Student: The target is mammalian oncomodulin-1, a calcium-binding protein: MSITDVLSADDIAAALQECRDPDTFEPQKFFQTSGLSKMSANQVKDVFRFIDNDQSGYLDEEELKFFLQKFESGARELTESETKSLMAAADNDGDGKIGAEEFQEMVHS

The binder is a nanobody, numbered sequentially along its chain, and starts as: EVQLVESGGGLVQTGDSLRLSCAASGSLFEVLSMAWFRQAPGKQRELVARVFGSGRTKYADFAKVRFTISRDTAKQTVYLQMSSLRPEDTAVYYCAVRTIGGLYWGQGTQVTVSS

A model of the two together, with the target as the first chain:
Amino acid sequence: MSITDVLSADDIAAALQECRDPDTFEPQKFFQTSGLSKMSANQVKDVFRFIDNDQSGYLDEEELKFFLQKFESGARELTESETKSLMAAADNDGDGKIGAEEFQEMVHS
Amino acid sequence: EVQLVESGGGLVQTGDSLRLSCAASGSLFEVLSMAWFRQAPGKQRELVARVFGSGRTKYADFAKVRFTISRDTAKQTVYLQMSSLRPEDTAVYYCAVRTIGGLYWGQGTQVTVSS
């Protein structure tokens, strides 16, 4: 199953280009440019389940550094600073895990 | 589980227009994208156009000018408006739906364009 069946490859490429340099990732800009923020809440939750590779129901900090690679395997890792900022912005429960609800809320914030 | 009902195919003349439609029902998951593919005799199935959940569309090069994909989200229906049809557009046209559960295909509708 390819993410490019769900989001336009051109939109993904544009979103990744905007944050290709370390410490330039801005979550809301990425969600807007990739088209993810234009999908419905339920569609976004389904995309989360697709990118949750091990089907654990959550992303933790270790997996989160590979966030961009879920959209393109050759993409860079997030820096430690970017990873911690993303976790802090999304982790409403403070449990160190991002679930589908938290992901959707972040995408549409 | 996902049921796709296609319609609109037929025999037409060069230069004619046709509108294909495909209604999706029965899905347990959200429809993440909808598409049309075609398969001409002796050729591989190829993408014609796709509409993504974002509203973005993508067209094959041969379709960019003459075909328009659109959707009615409330009815979970996708359309393909084909204009200026040519004999090389003759093919079976298939509706496809992407969900988290998989990729689902319709039975196909024949489009035949005579010279």

How does it sit?

Tutor: All structures and binding effects here come from computation, not experiment. In the binder's CDR1, E30, V31 and L32 meet the target helix carrying N42, Q43 and D46, while S33 hydrogen-bonds to the backbone of target D5. In CDR2, F52 lies along target residues D5 to S8, S54 touches G35, and R50 and R56 form salt bridges with D5 and D11 respectively. In CDR3, R98 contacts target M1 and also pairs with D5, and I100 rests against F50.

Student: What does S33→P/R98→K do?

Tutor: The modelled interface deteriorates sharply, leaving no reliable pose. Proline lacks serine's hydrogen-bond donors for the target's D5 backbone, and lysine has less reach than arginine. Either could be responsible.

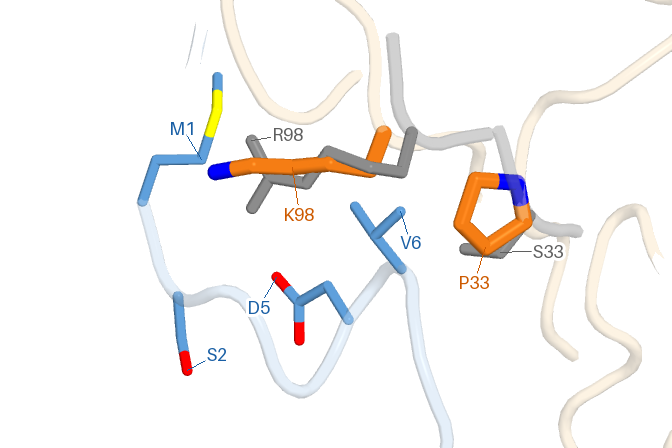
S33→P/R98→K overlaid on the earlier pose near target M1 and D5, with old side chains gray, new ones orange and target residues blue. Here and below, any dashes link polar atoms that lie close in one sampled model; the text counts only contacts that most of the models share.

Student: And L32→I/R50→S/G53→S?

Tutor: Predicted binding is greatly reduced, and the placement becomes uncertain. Serine cannot replace R50's salt bridge to target D5, isoleucine reshapes the contact with V6 and Q43, and G53 gains a side chain close to the target. Their effects cannot be separated.

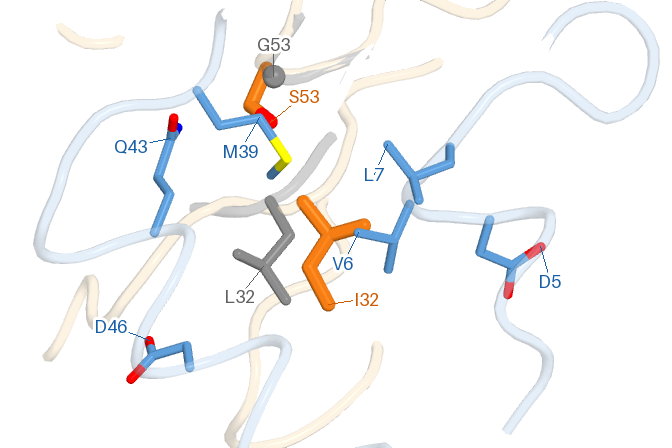
L32→I/G53→S overlaid on the earlier pose near target V6, M39 and Q43.

Student: What about R98→N alone?

Tutor: Predicted binding is improved, and this becomes the working design. Asparagine keeps the contact with target M1 but gives up the salt bridge to D5. With binder R50 already pairing with D5, a second arginine may add more crowding than benefit.

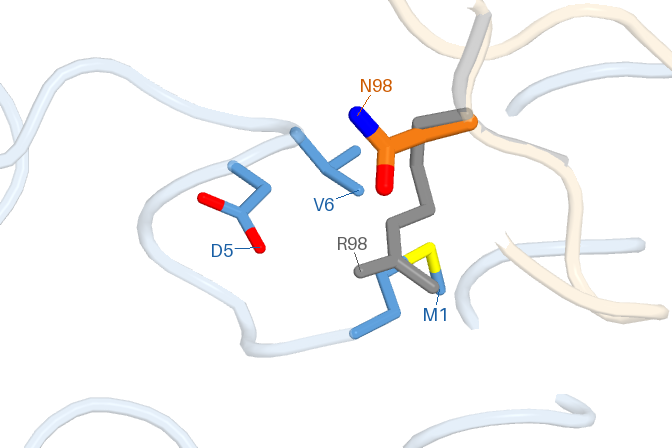
R98→N beside target M1, D5 and V6.

Student: How does F52→L/S54→A fare?

Tutor: It is expected to be a much weaker binder, with no dependable pose. Leucine probably covers target D5 to S8 less fully than the flat ring does, though losing the hydroxyl beside G35 may also matter.

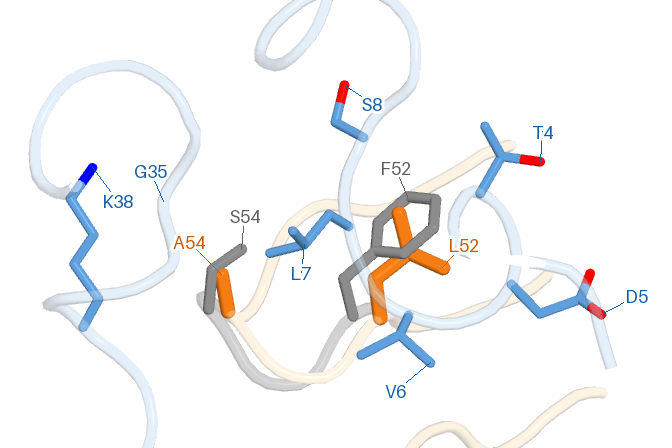
F52→L/S54→A near target D5 to S8 and G35.

Student: What happens with F29→G/N98→D?

Tutor: The modelled interface deteriorates badly, and no clear pose emerges. F29 only grazes target D46, but glycine could loosen CDR1. Aspartate replaces a neutral contact with M1 and may be repelled by target D5.

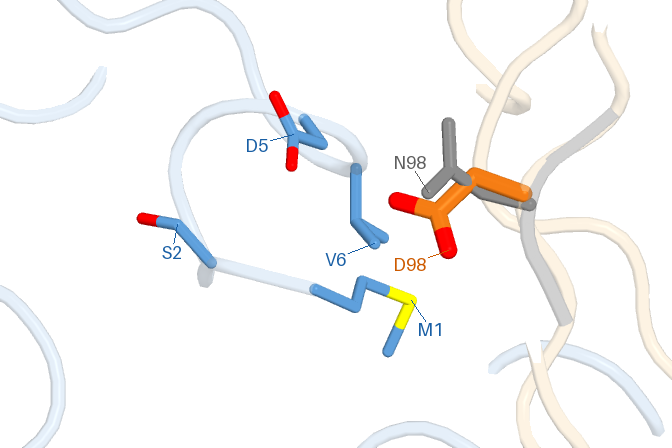
N98→D overlaid on the earlier pose near target M1 and D5.

Student: And V31→I/R56→S?

Tutor: The modelled interface improves, so both changes enter the working design. I31 keeps the hydrogen bond to target Q43, which uses the binder's backbone. S56 trades the D11 salt bridge and S8 contact for a hydrogen bond to D11. A short polar group may suffice there, but neither change can be credited alone.

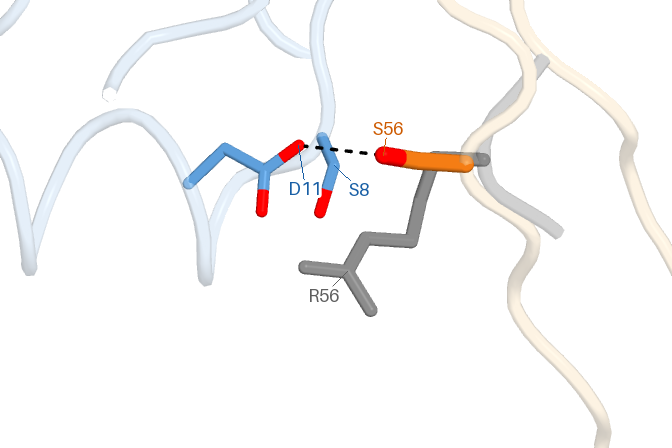
R56→S beside target S8 and D11.

Student: What of F29→S/G53→S?

Tutor: Predicted binding is heavily reduced, without a trustworthy pose. F29 brushes target D46, and G53 lies lightly against V6, K38, M39 and Q43. Glycine may be useful for its small size or backbone freedom, though both changes are suspects.

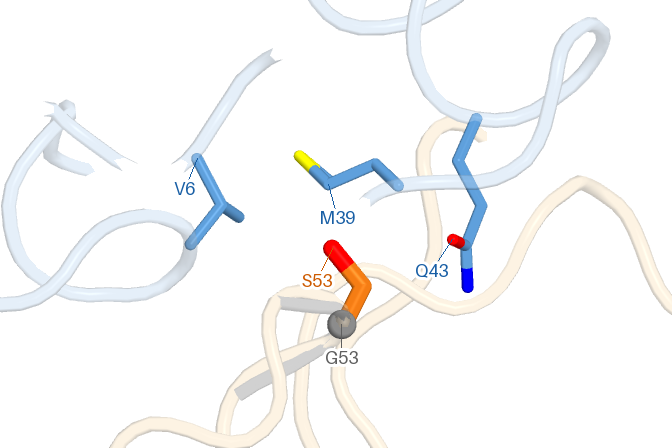
G53→S overlaid on the earlier pose near target V6, M39 and Q43.

Student: How about G53→S/N98→R?

Tutor: This is expected to be a weaker binder. R98 restores the salt bridge to target D5, while S53 loses glycine's faint contact with V6. Elsewhere, binder L32 gains target F50, but E30 loses D46, hydrogen bond included. The result fits the earlier preference for N98, although serine may contribute.

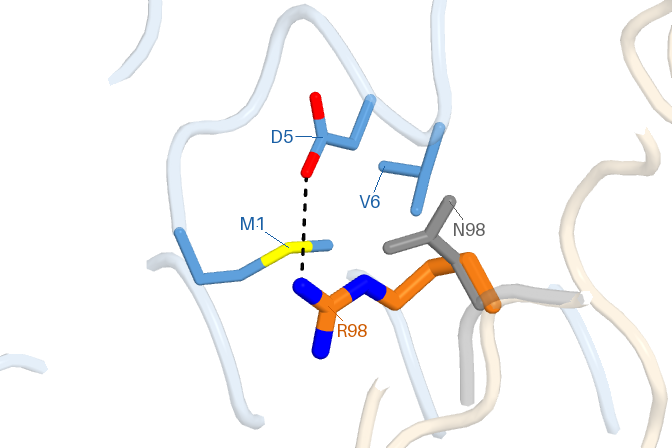
N98→R beside target M1, D5 and V6.

Student: What does F52→Y/S56→Y give?

Tutor: A far poorer modelled interface, with no settled placement. One tyrosine adds a hydroxyl to the ring lying along target D5 to S8, and the other replaces the small hydrogen-bond partner of D11. Crowding at either site is plausible.

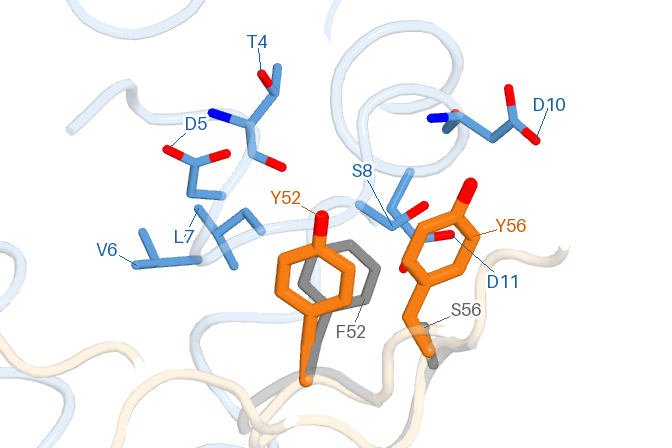
F52→Y/S56→Y overlaid on the earlier pose near target D5 to S8 and D11.

Student: And L32→I/I100→T?

Tutor: Predicted binding is much reduced, and the pose is unresolved. In the working design, L32 nestles against target V6, Q43 and D46, and I100 against D46 and R49. Branching nearer the backbone at 32 and shedding nonpolar surface at 100 could each spoil that fit.

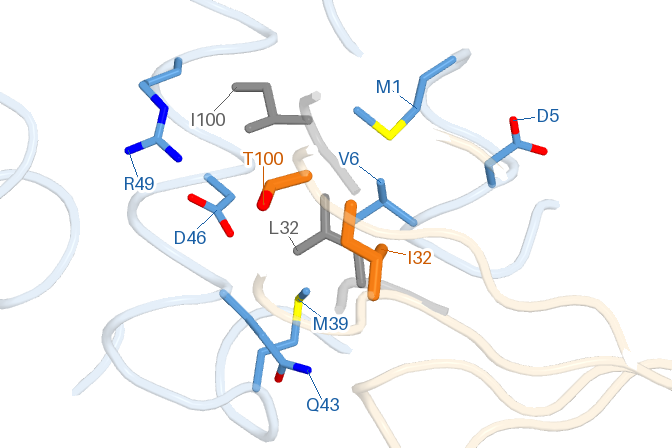
L32→I/I100→T near target V6, Q43, D46 and R49.

Student: What about L32→V/F52→Y/N98→D?

Tutor: The variant is expected to be a far weaker binder and has no convincing pose. Valine shortens the reach toward target V6, Q43 and D46, tyrosine enlarges the ring along D5 to S8, and aspartate brings negative charge near M1 and D5. No single cause stands out.

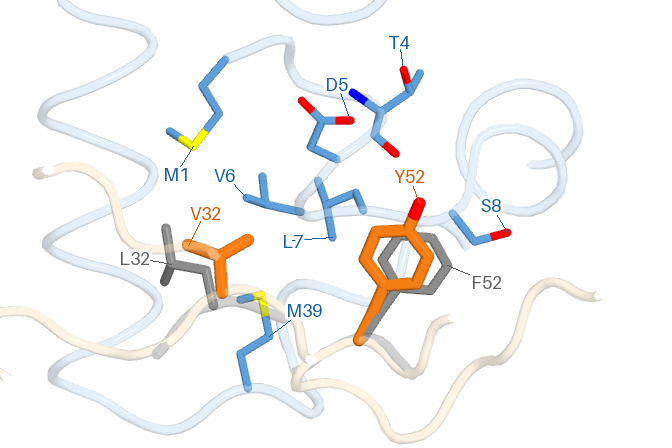
L32→V/F52→Y overlaid on the earlier pose near target D5 to S8.

Student: How does I31→T/L32→I/F52→Y compare?

Tutor: The modelled interface deteriorates greatly. T31 retains the backbone bond to target Q43, and Y52 keeps the ring's contacts while adding a hydrogen bond to the backbone of T4. However, I32 loses Q43, and binder E30 loses N42 and D46. The new bond apparently cannot offset the poorer CDR1 fit.

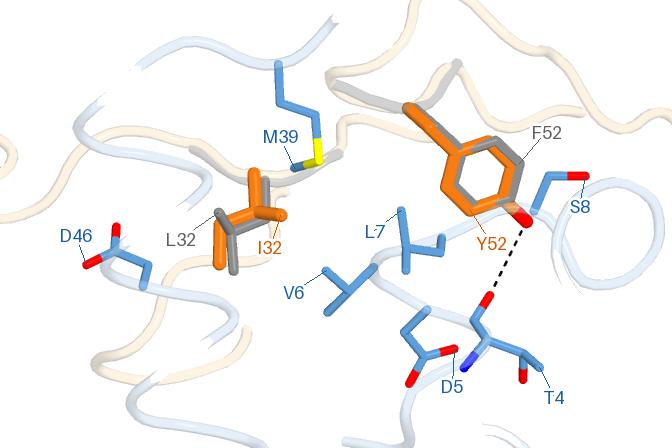
L32→I/F52→Y beside target T4 to S8 and D46.

Student: And F29→S/G101→S/L103→E?

Tutor: Predicted binding is improved, making this the working design. None of the new residues touches the target consistently, and target D46 loses both F29's light touch and its contacts with binder E30. The contacts do not explain the gain. S29 is evidently tolerated here, which casts more suspicion on S53 in their earlier pairing.

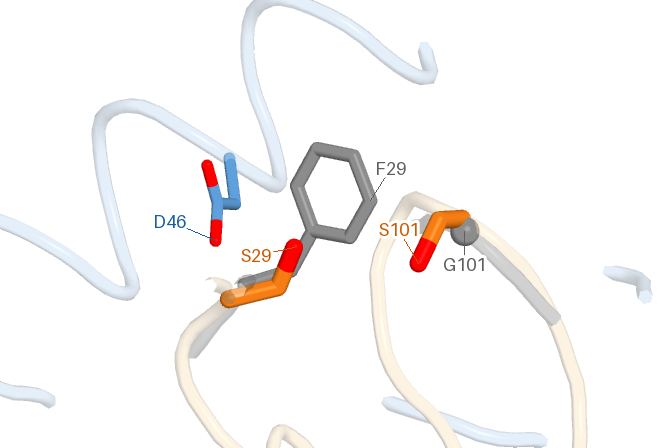
F29→S/G101→S, with target D46 drawn.

Student: What does L32→K/T99→F do?

Tutor: The modelled interface deteriorates severely, and its geometry is uncertain. Lysine puts a charge where leucine meets target V6, Q43 and D46, while phenylalanine adds bulk where threonine just skims M1. Burying the charge or fitting the ring could be costly.

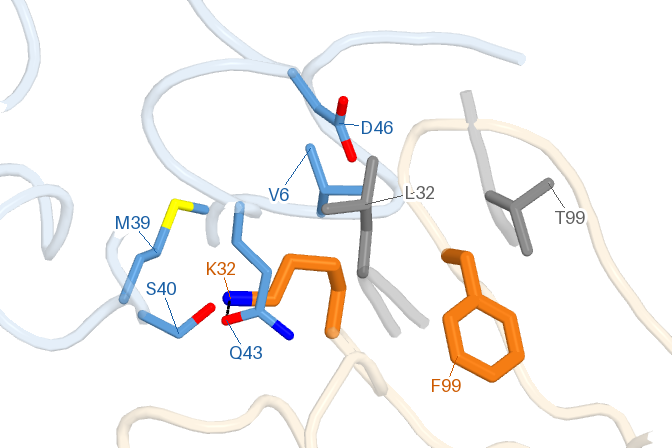
L32→K/T99→F near target V6, Q43 and D46.

Student: What about I31→V/G53→Q?

Tutor: Predicted binding is sharply reduced, with no credible pose. Valine already supported the backbone bond to target Q43 in the starting design, so glutamine is the likelier problem, perhaps too large for the space by M39 and Q43.

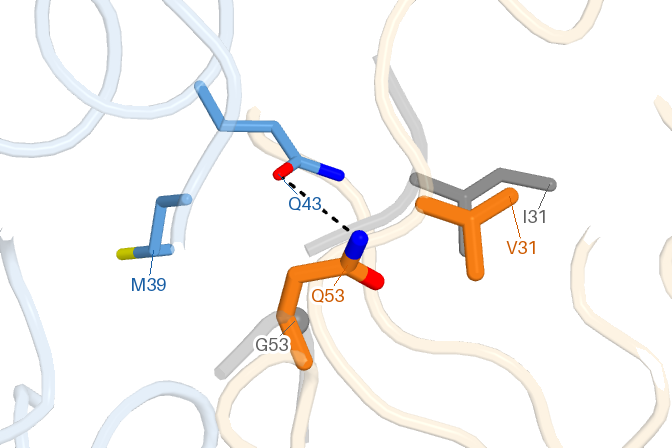
I31→V/G53→Q near target M39 and Q43.

Student: And L32→M?

Tutor: It is expected to be a weaker binder. Methionine still meets target V6, Q43 and D46, but binder I100 loses R49. Since this change stands alone, it suggests that leucine's shape matters beyond being hydrophobic.

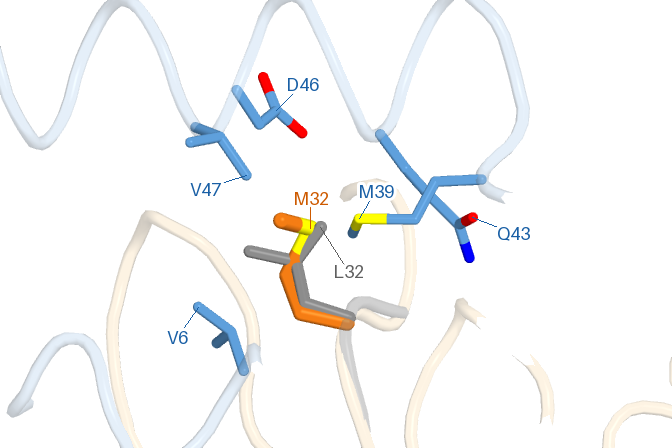
L32→M beside target V6, Q43 and D46.

Student: How does R50→I/G53→D/S56→D fare?

Tutor: Predicted binding is drastically reduced, and no pose is well supported. Isoleucine cannot form the salt bridge to target D5, D53 fills glycine's space, and D56 swaps a hydrogen-bond donor for a like charge beside target D11. All could contribute.

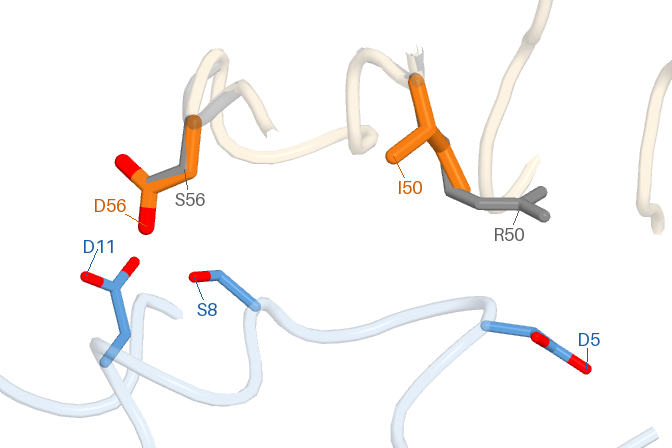
R50→I/S56→D overlaid on the earlier pose near target D5, S8 and D11.

Student: Which design is best overall?

Tutor: The working design carrying F29→S/V31→I/R56→S/R98→N/G101→S/L103→E. Its modelled interface is confident, and it is expected to be a much stronger binder than the start: EVQLVESGGGLVQTGDSLRLSCAASGSLSEILSMAWFRQAPGKQRELVARVFGSGSTKYADFAKVRFTISRDTAKQTVYLQMSSLRPEDTAVYYCAVNTISGEYWGQGTQVTVSS

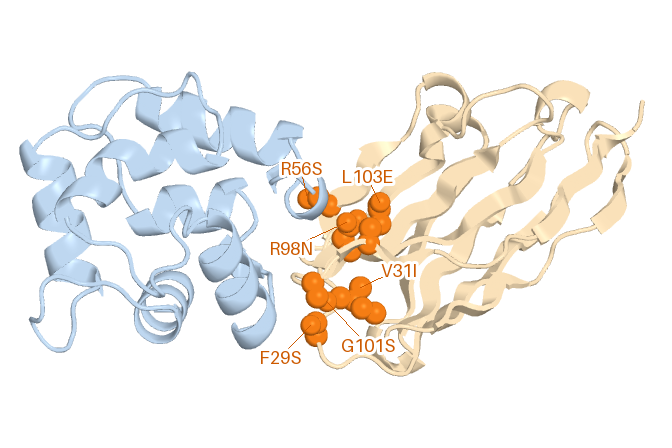
The final complex, with the target pale blue, the binder pale orange and side chains that differ from the start as orange spheres.

Student: So what does this target want from a binder?

Tutor: The predictions favor nonpolar contacts from binder L32 against target V6, Q43 and D46, F52 along D5 to S8, and I100 against D46, R49 and F50. Around them, R50 supplies a positive charge for D5, S33 bonds to that residue's backbone, the backbone of I31 bonds to Q43, and small polar S56 meets D11. At 98, neutral asparagine beside M1 is preferred to arginine, so an extra salt bridge need not help.

They argue against replacing L32, adding a side chain at G53, altering F52's ring, removing R50, or placing aspartate at 56 or 98 near the target's own aspartates. Only the preferences for L32 over methionine and N98 over arginine rest on single changes; the rest are inferred from combinations and contacts.